Design review of a minibinder against a bacterial carboxypeptidase regulatory-like domain-containing protein

The binder covered a patch of strands and flanking loops on a bacterial carboxypeptidase regulatory-like domain-containing protein. This surface mixed arginines and threonines with aromatic side chains, and one loop offered exposed backbone next to a leucine and a phenylalanine. All structures and outcomes here were computed rather than measured, and real binding may differ.

Target sequence: MSRTFHCKRTPPTATCGVPLSRAFLYITLAFVTGCTGNDYPNITYPVSGRVQTSDGKPAAFVRVTLHSSKLVSEGDPFRPSAMTDDDGVFQLTTYETHDGAPAGSYAVTFRWAKPQKTLFDPIPKDKLRNRFALPTDTSLRCEITEAETQNIGIFKIDTKKLTIERVQP

Starting binder sequence: QDLLEEFIKHLDKDVYYYIDGDIVYLTFVDDNGERQEIPIPKDSEEYKELLRAHYEVLLKKLKKQ

In the starting design, Y17 in the binder's first strand paired with the backbone of target Q116, while the second helix lay against target L119 and F120. Binder D20, D22 and E37 formed salt bridges with target arginines. Each mutant was compared with the working design, the best binder up to that point.

The first mutant swapped E to N at position 37, in the third strand, and was predicted to weaken binding. Asparagine kept the backbone hydrogen bond to target T97, but the salt bridge with target R63 became a hydrogen bond. The binder also shifted, and its D22 lost a salt bridge with target R79. A neutral amide was probably a poorer partner for arginine than glutamate.

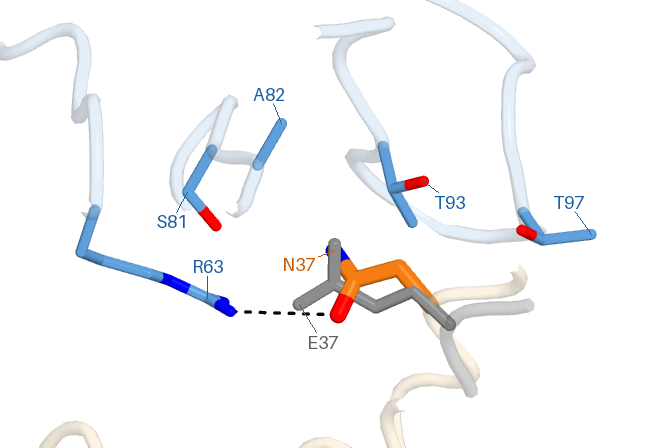
E to N at position 37 near target R63, T93 and T97, with the old side chain gray, the new one orange and target residues blue. Here and below, any dashes link polar atoms that lie close in one sampled model; some don't hold up in repeat predictions, and the text doesn't count them.

Swapping Q to E at position 1, Y to Q at position 17 and E to M at position 46 gave a large predicted loss. Positions 1 and 46 made no lasting contact before or after. In a shifted pose, binder Q17 reached target L119 but no longer paired with target Q116, a plausible source of the loss, though the swaps were not separated.

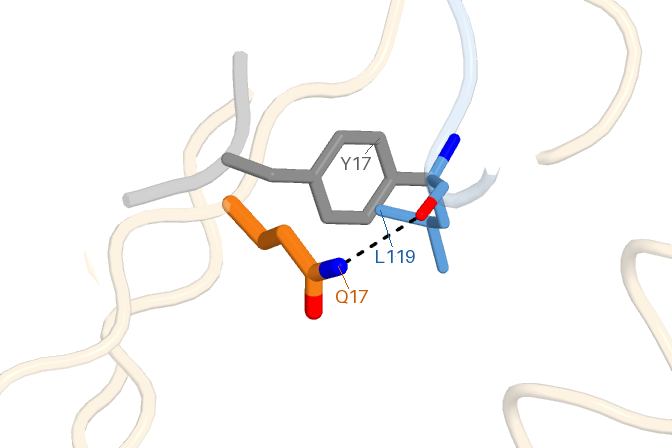
Y to Q at position 17 beside target L119, with the old binder laid onto the new pose.

With Y to K at position 17, L to N at position 50 and Y to V at position 55, the modelled interaction got much weaker. The binder could not be placed reliably. The old residues had covered target L119 and F120, so polar or smaller replacements may have left those hydrophobic side chains without suitable partners.

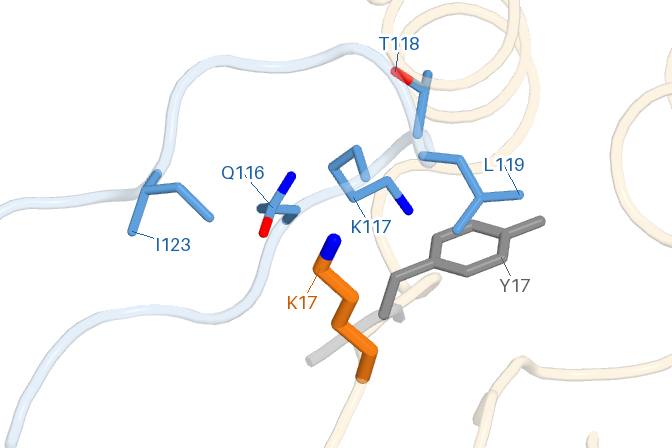
Y to K at position 17, laid onto the earlier pose beside target Q116 through L119.

The mutant with V to E at position 15, Y to N at position 25 and E to D at position 37 was expected to be a weaker binder. The pose shifted and all three positions lost their contacts, including those of binder Y25 and E37 with target R63. Aspartate kept the charge but not the salt bridge, suggesting that reach mattered too.

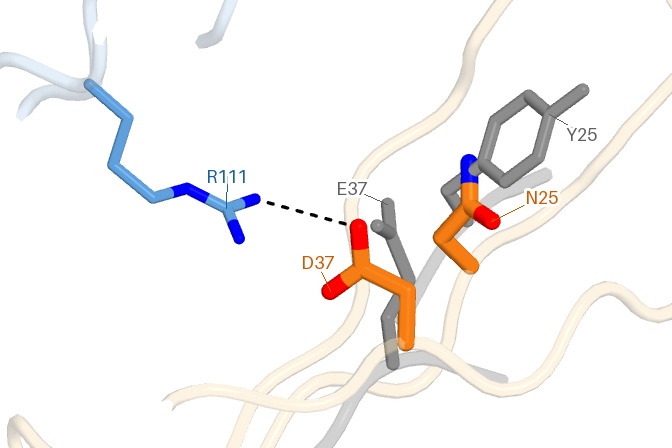
E to D at position 37 and Y to N at position 25, with target R111.

Y to T at position 17 was predicted to strengthen binding. Threonine preserved the pairing with target Q116 and added a hydrogen bond to the backbone of target K117. Nearby, binder Y16 traded target K117 for F61 and K114, and binder I19 reached target L119. Beta-branched side chains favor strand geometry, which may have helped the strand settle against the loop. This became the working design.

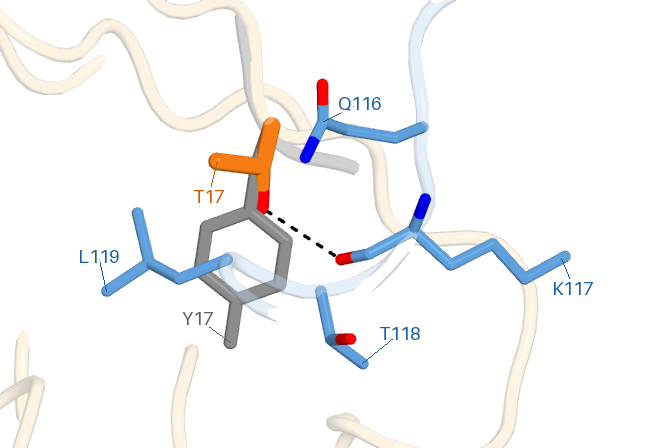
Y to T at position 17 beside target Q116 through L119.

A large predicted loss followed Y to E at position 16, P to E at position 39 and L to N at position 50. No dependable pose emerged. Binder Y16 had rested on target F61 and M83, P39 on target F78 and Y95, and L50 on target L119, all surfaces likely to suit these polar replacements poorly.

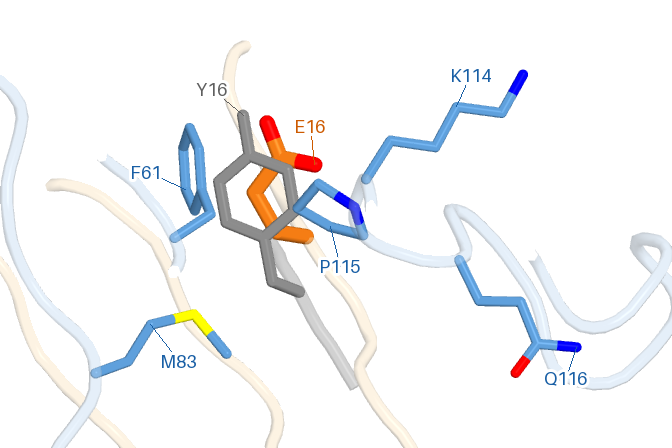
Y to E at position 16 near target F61, M83, K114 and P115.

K to Y at position 13, Y to E at position 16 and Y to W at position 18 were together predicted to diminish binding sharply. The binder's placement was uncertain. Removing the ring at position 16 was again a suspect, although tryptophan might also have crowded target R63 and R111, where binder Y18 had sat.

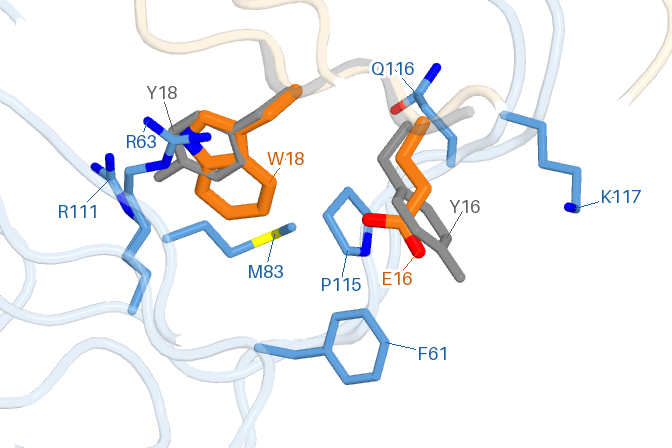
Y to W at position 18 and Y to E at position 16, laid onto the earlier pose near target F61, R63 and R111.

Combining I to D at position 23, Q to T at position 36 and H to E at position 54 made the modelled interaction far weaker. Without a reliable pose, only the old contacts offered clues. Binder I23 had touched target F78 and binder H54 had touched target L119 and F120, so the new carboxylates may have faced unfavorably nonpolar surroundings.

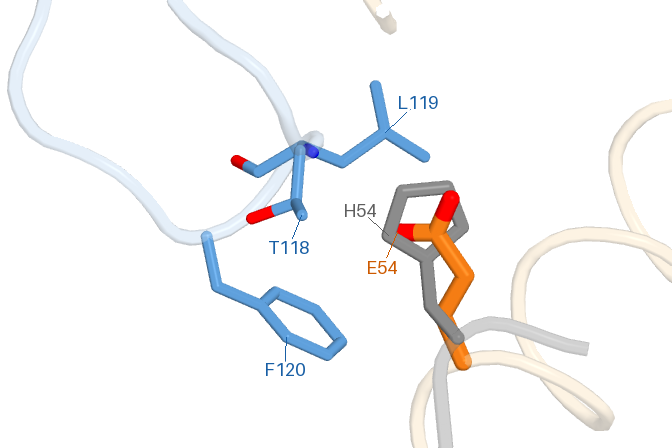
H to E at position 54, laid onto the earlier pose beside target T118, L119 and F120.

R to K at position 35, in the third strand, left predicted binding about the same. Arginine had hydrogen bonded to the backbone of target M83 and T84, whereas lysine only grazed that area. Those bonds apparently contributed little when the charge was retained. The working design kept R35.

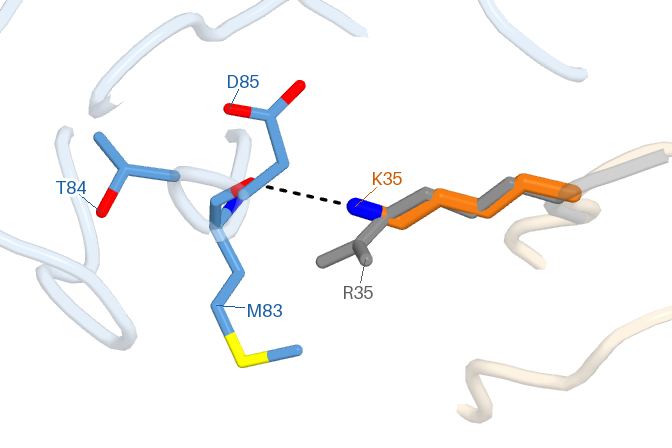
R to K at position 35 near target M83, T84 and D85.

The modelled interaction hardly changed with Y to F at position 18. Phenylalanine lost the hydrogen bond to target R111 but still lay against target R63 and R111, suggesting that the hydroxyl was dispensable. The swap was not carried forward.

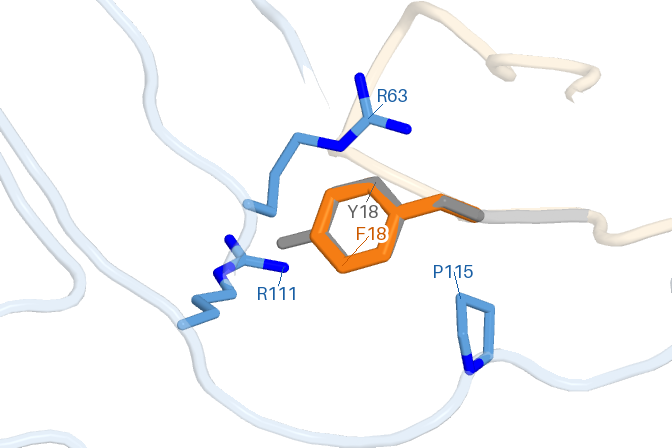
Y to F at position 18 near target R63, R111 and P115.

Q to K at position 1, R to L at position 35 and L to F at position 58 produced a predicted loss. Leucine gave up the bonds to target M83 and T84, position 58 stayed on target F120, and binder K61 gained a salt bridge with target D121. Since lysine had been tolerated at position 35, losing the charge may have mattered, but this was not isolated.

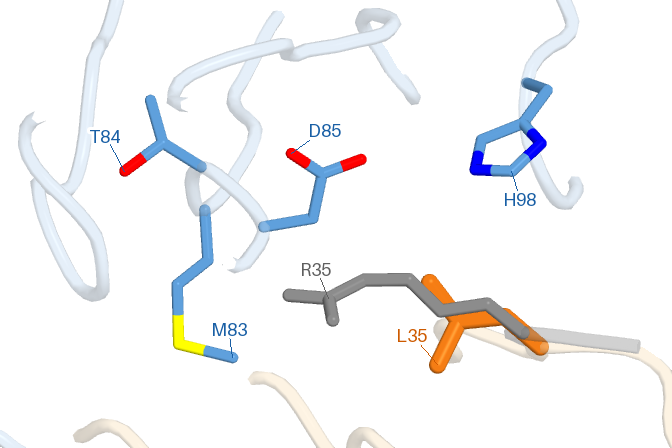
R to L at position 35 near target M83, T84, D85 and H98.

With T to I at position 17, the mutant was expected to be a stronger binder. Isoleucine retained the pairing with target Q116 and replaced the hydrogen bond to target K117 with packing. It shares threonine's beta branch, so shape probably counted for more than the hydroxyl. The working design now carried I17.

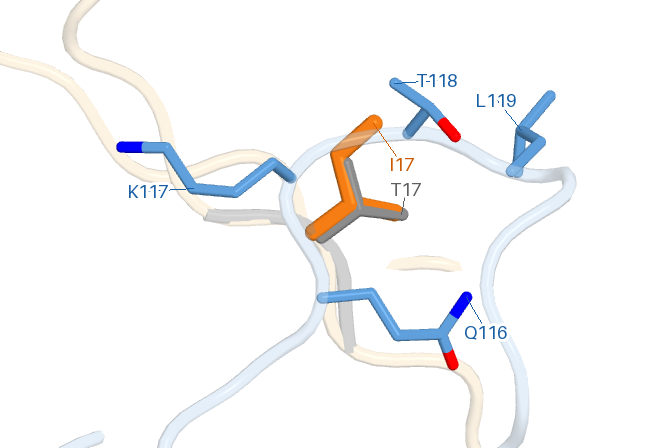
T to I at position 17 beside target Q116 through L119.

The third-strand swaps E to A at position 37, I to L at position 38 and P to I at position 39 were predicted to weaken binding greatly. Alanine removed the salt bridge with target R63, position 39 traded target Y95 for T94, and binder L38 only brushed target T93. The missing glutamate was a likely contributor, given the earlier asparagine result.

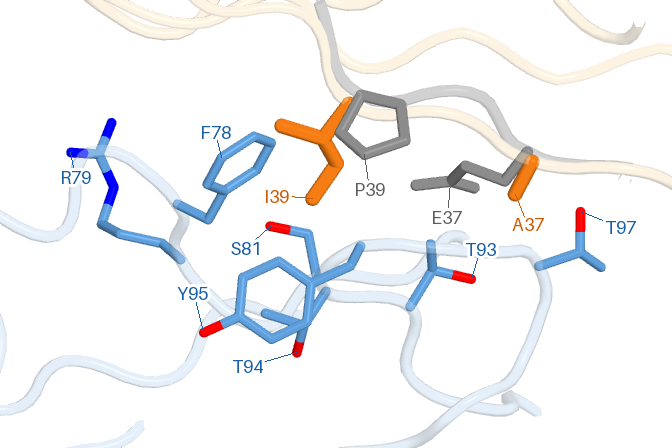
P to I at position 39 and E to A at position 37 near target F78, T93, Y95 and T97.

N to F at position 32 made no appreciable difference to predicted binding. Neither side chain in this binder loop made a lasting target contact, so the ring presumably had nothing to add. The working design kept N32.

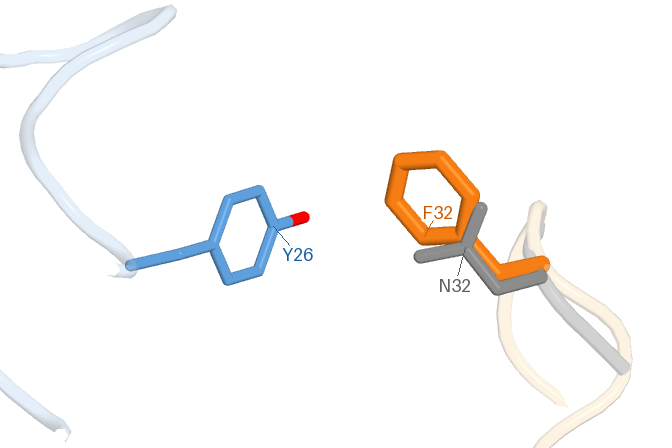
N to F at position 32, with target Y26.

After D to Y at position 12, Q to H at position 36 and E to I at position 37, the modelled interaction got much weaker. The pose shifted, binder H36 lacked the hydrogen bond to target T97, and the salt bridge with target R63 disappeared. New packing, including binder Y12 on target T118, apparently could not compensate.

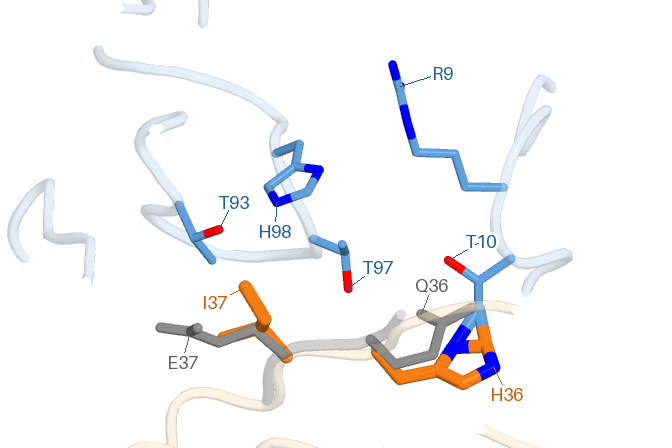
E to I at position 37 and Q to H at position 36 near target T93, T97 and H98.

I to T at position 17, Q to R at position 36 and V to Y at position 57 were together predicted to boost binding. Threonine restored its hydrogen bond to target K117, while arginine only skimmed target T97. In the second helix, tyrosine reached target K117 and T118, which valine had not. That extra coverage was a plausible cause, though no mutant tested it alone. All three swaps entered the working design.

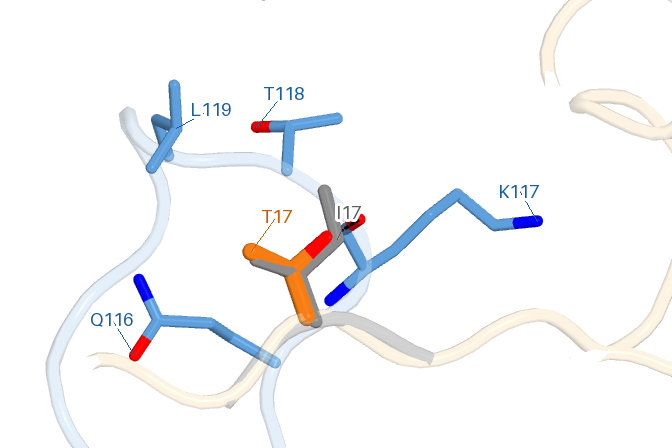
I to T at position 17 beside target Q116 through L119.

H to A at position 54 brought a large predicted loss. Histidine had fitted against target T118, L119 and F120 and hydrogen bonded to the backbone of L119. Alanine touched only F120, and binder Y47 and L51 also lost contacts with that loop. A methyl group was probably unable to anchor the helix there.

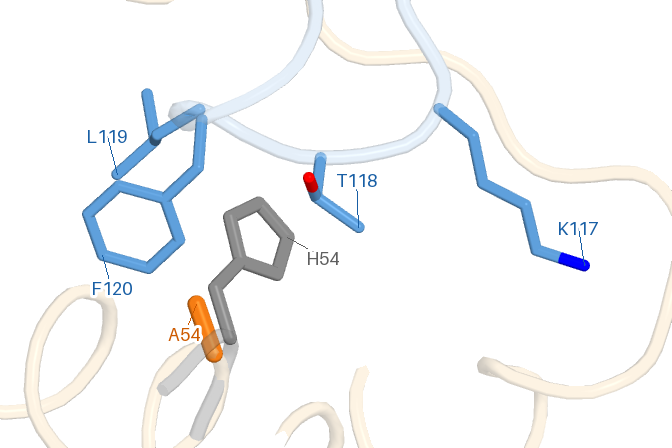
H to A at position 54 beside target K117 through F120.

With H to Q at position 54, predicted binding stayed about level. Glutamine preserved the packing against target T118 and F120 and the hydrogen bond to the backbone of target L119. Reach and hydrogen bonding therefore seemed more important than the ring. The working design kept H54.

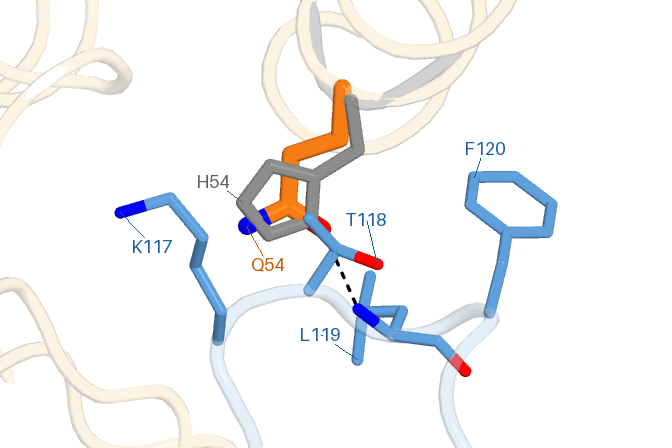
H to Q at position 54 beside target K117 through F120.

The best design overall carried Y to T at position 17, Q to R at position 36 and V to Y at position 57. It was expected to be a far stronger binder than the starting design, and its interface was modelled with confidence.

Final binder sequence: QDLLEEFIKHLDKDVYTYIDGDIVYLTFVDDNGERREIPIPKDSEEYKELLRAHYEYLLKKLKKQ

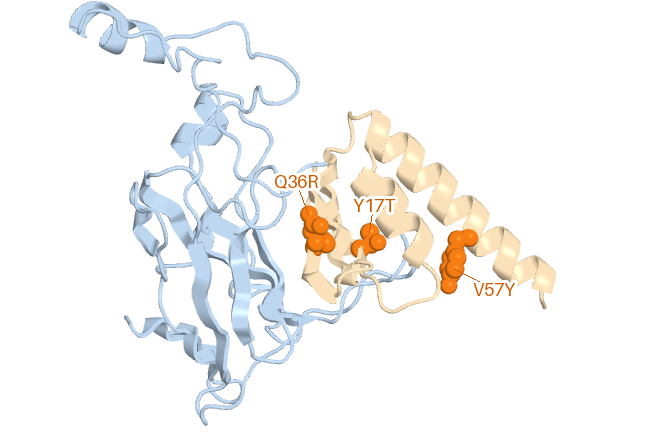
The final complex, with the target pale blue, the binder pale orange and side chains that differ from the start as orange spheres.

The predictions favored a binder that held the target loop from Q116 to F120 with both a strand and a helix. On the strand, binder position 17 did best with beta-branched threonine or isoleucine and its backbone paired to target Q116. On the helix, position 54 called for a side chain able to pack and hydrogen bond to the loop, as histidine and glutamine did. Binder L50, L51 and L58 supplied hydrophobic cover, which Y57 extended.

Across the target's strands and neighboring loops, the predictions favored glutamate at binder position 37, opposite target R63. Combined swaps gave less direct support for aromatic rings at positions 16 and 25 and nonpolar residues at positions 23 and 39. Position 18 accepted tyrosine or phenylalanine, and position 35 arginine or lysine. The changes they disfavored were alanine at position 54, a neutral or shorter side chain at position 37 and, in combined swaps, acidic or small polar residues facing target F61, F78 and L119.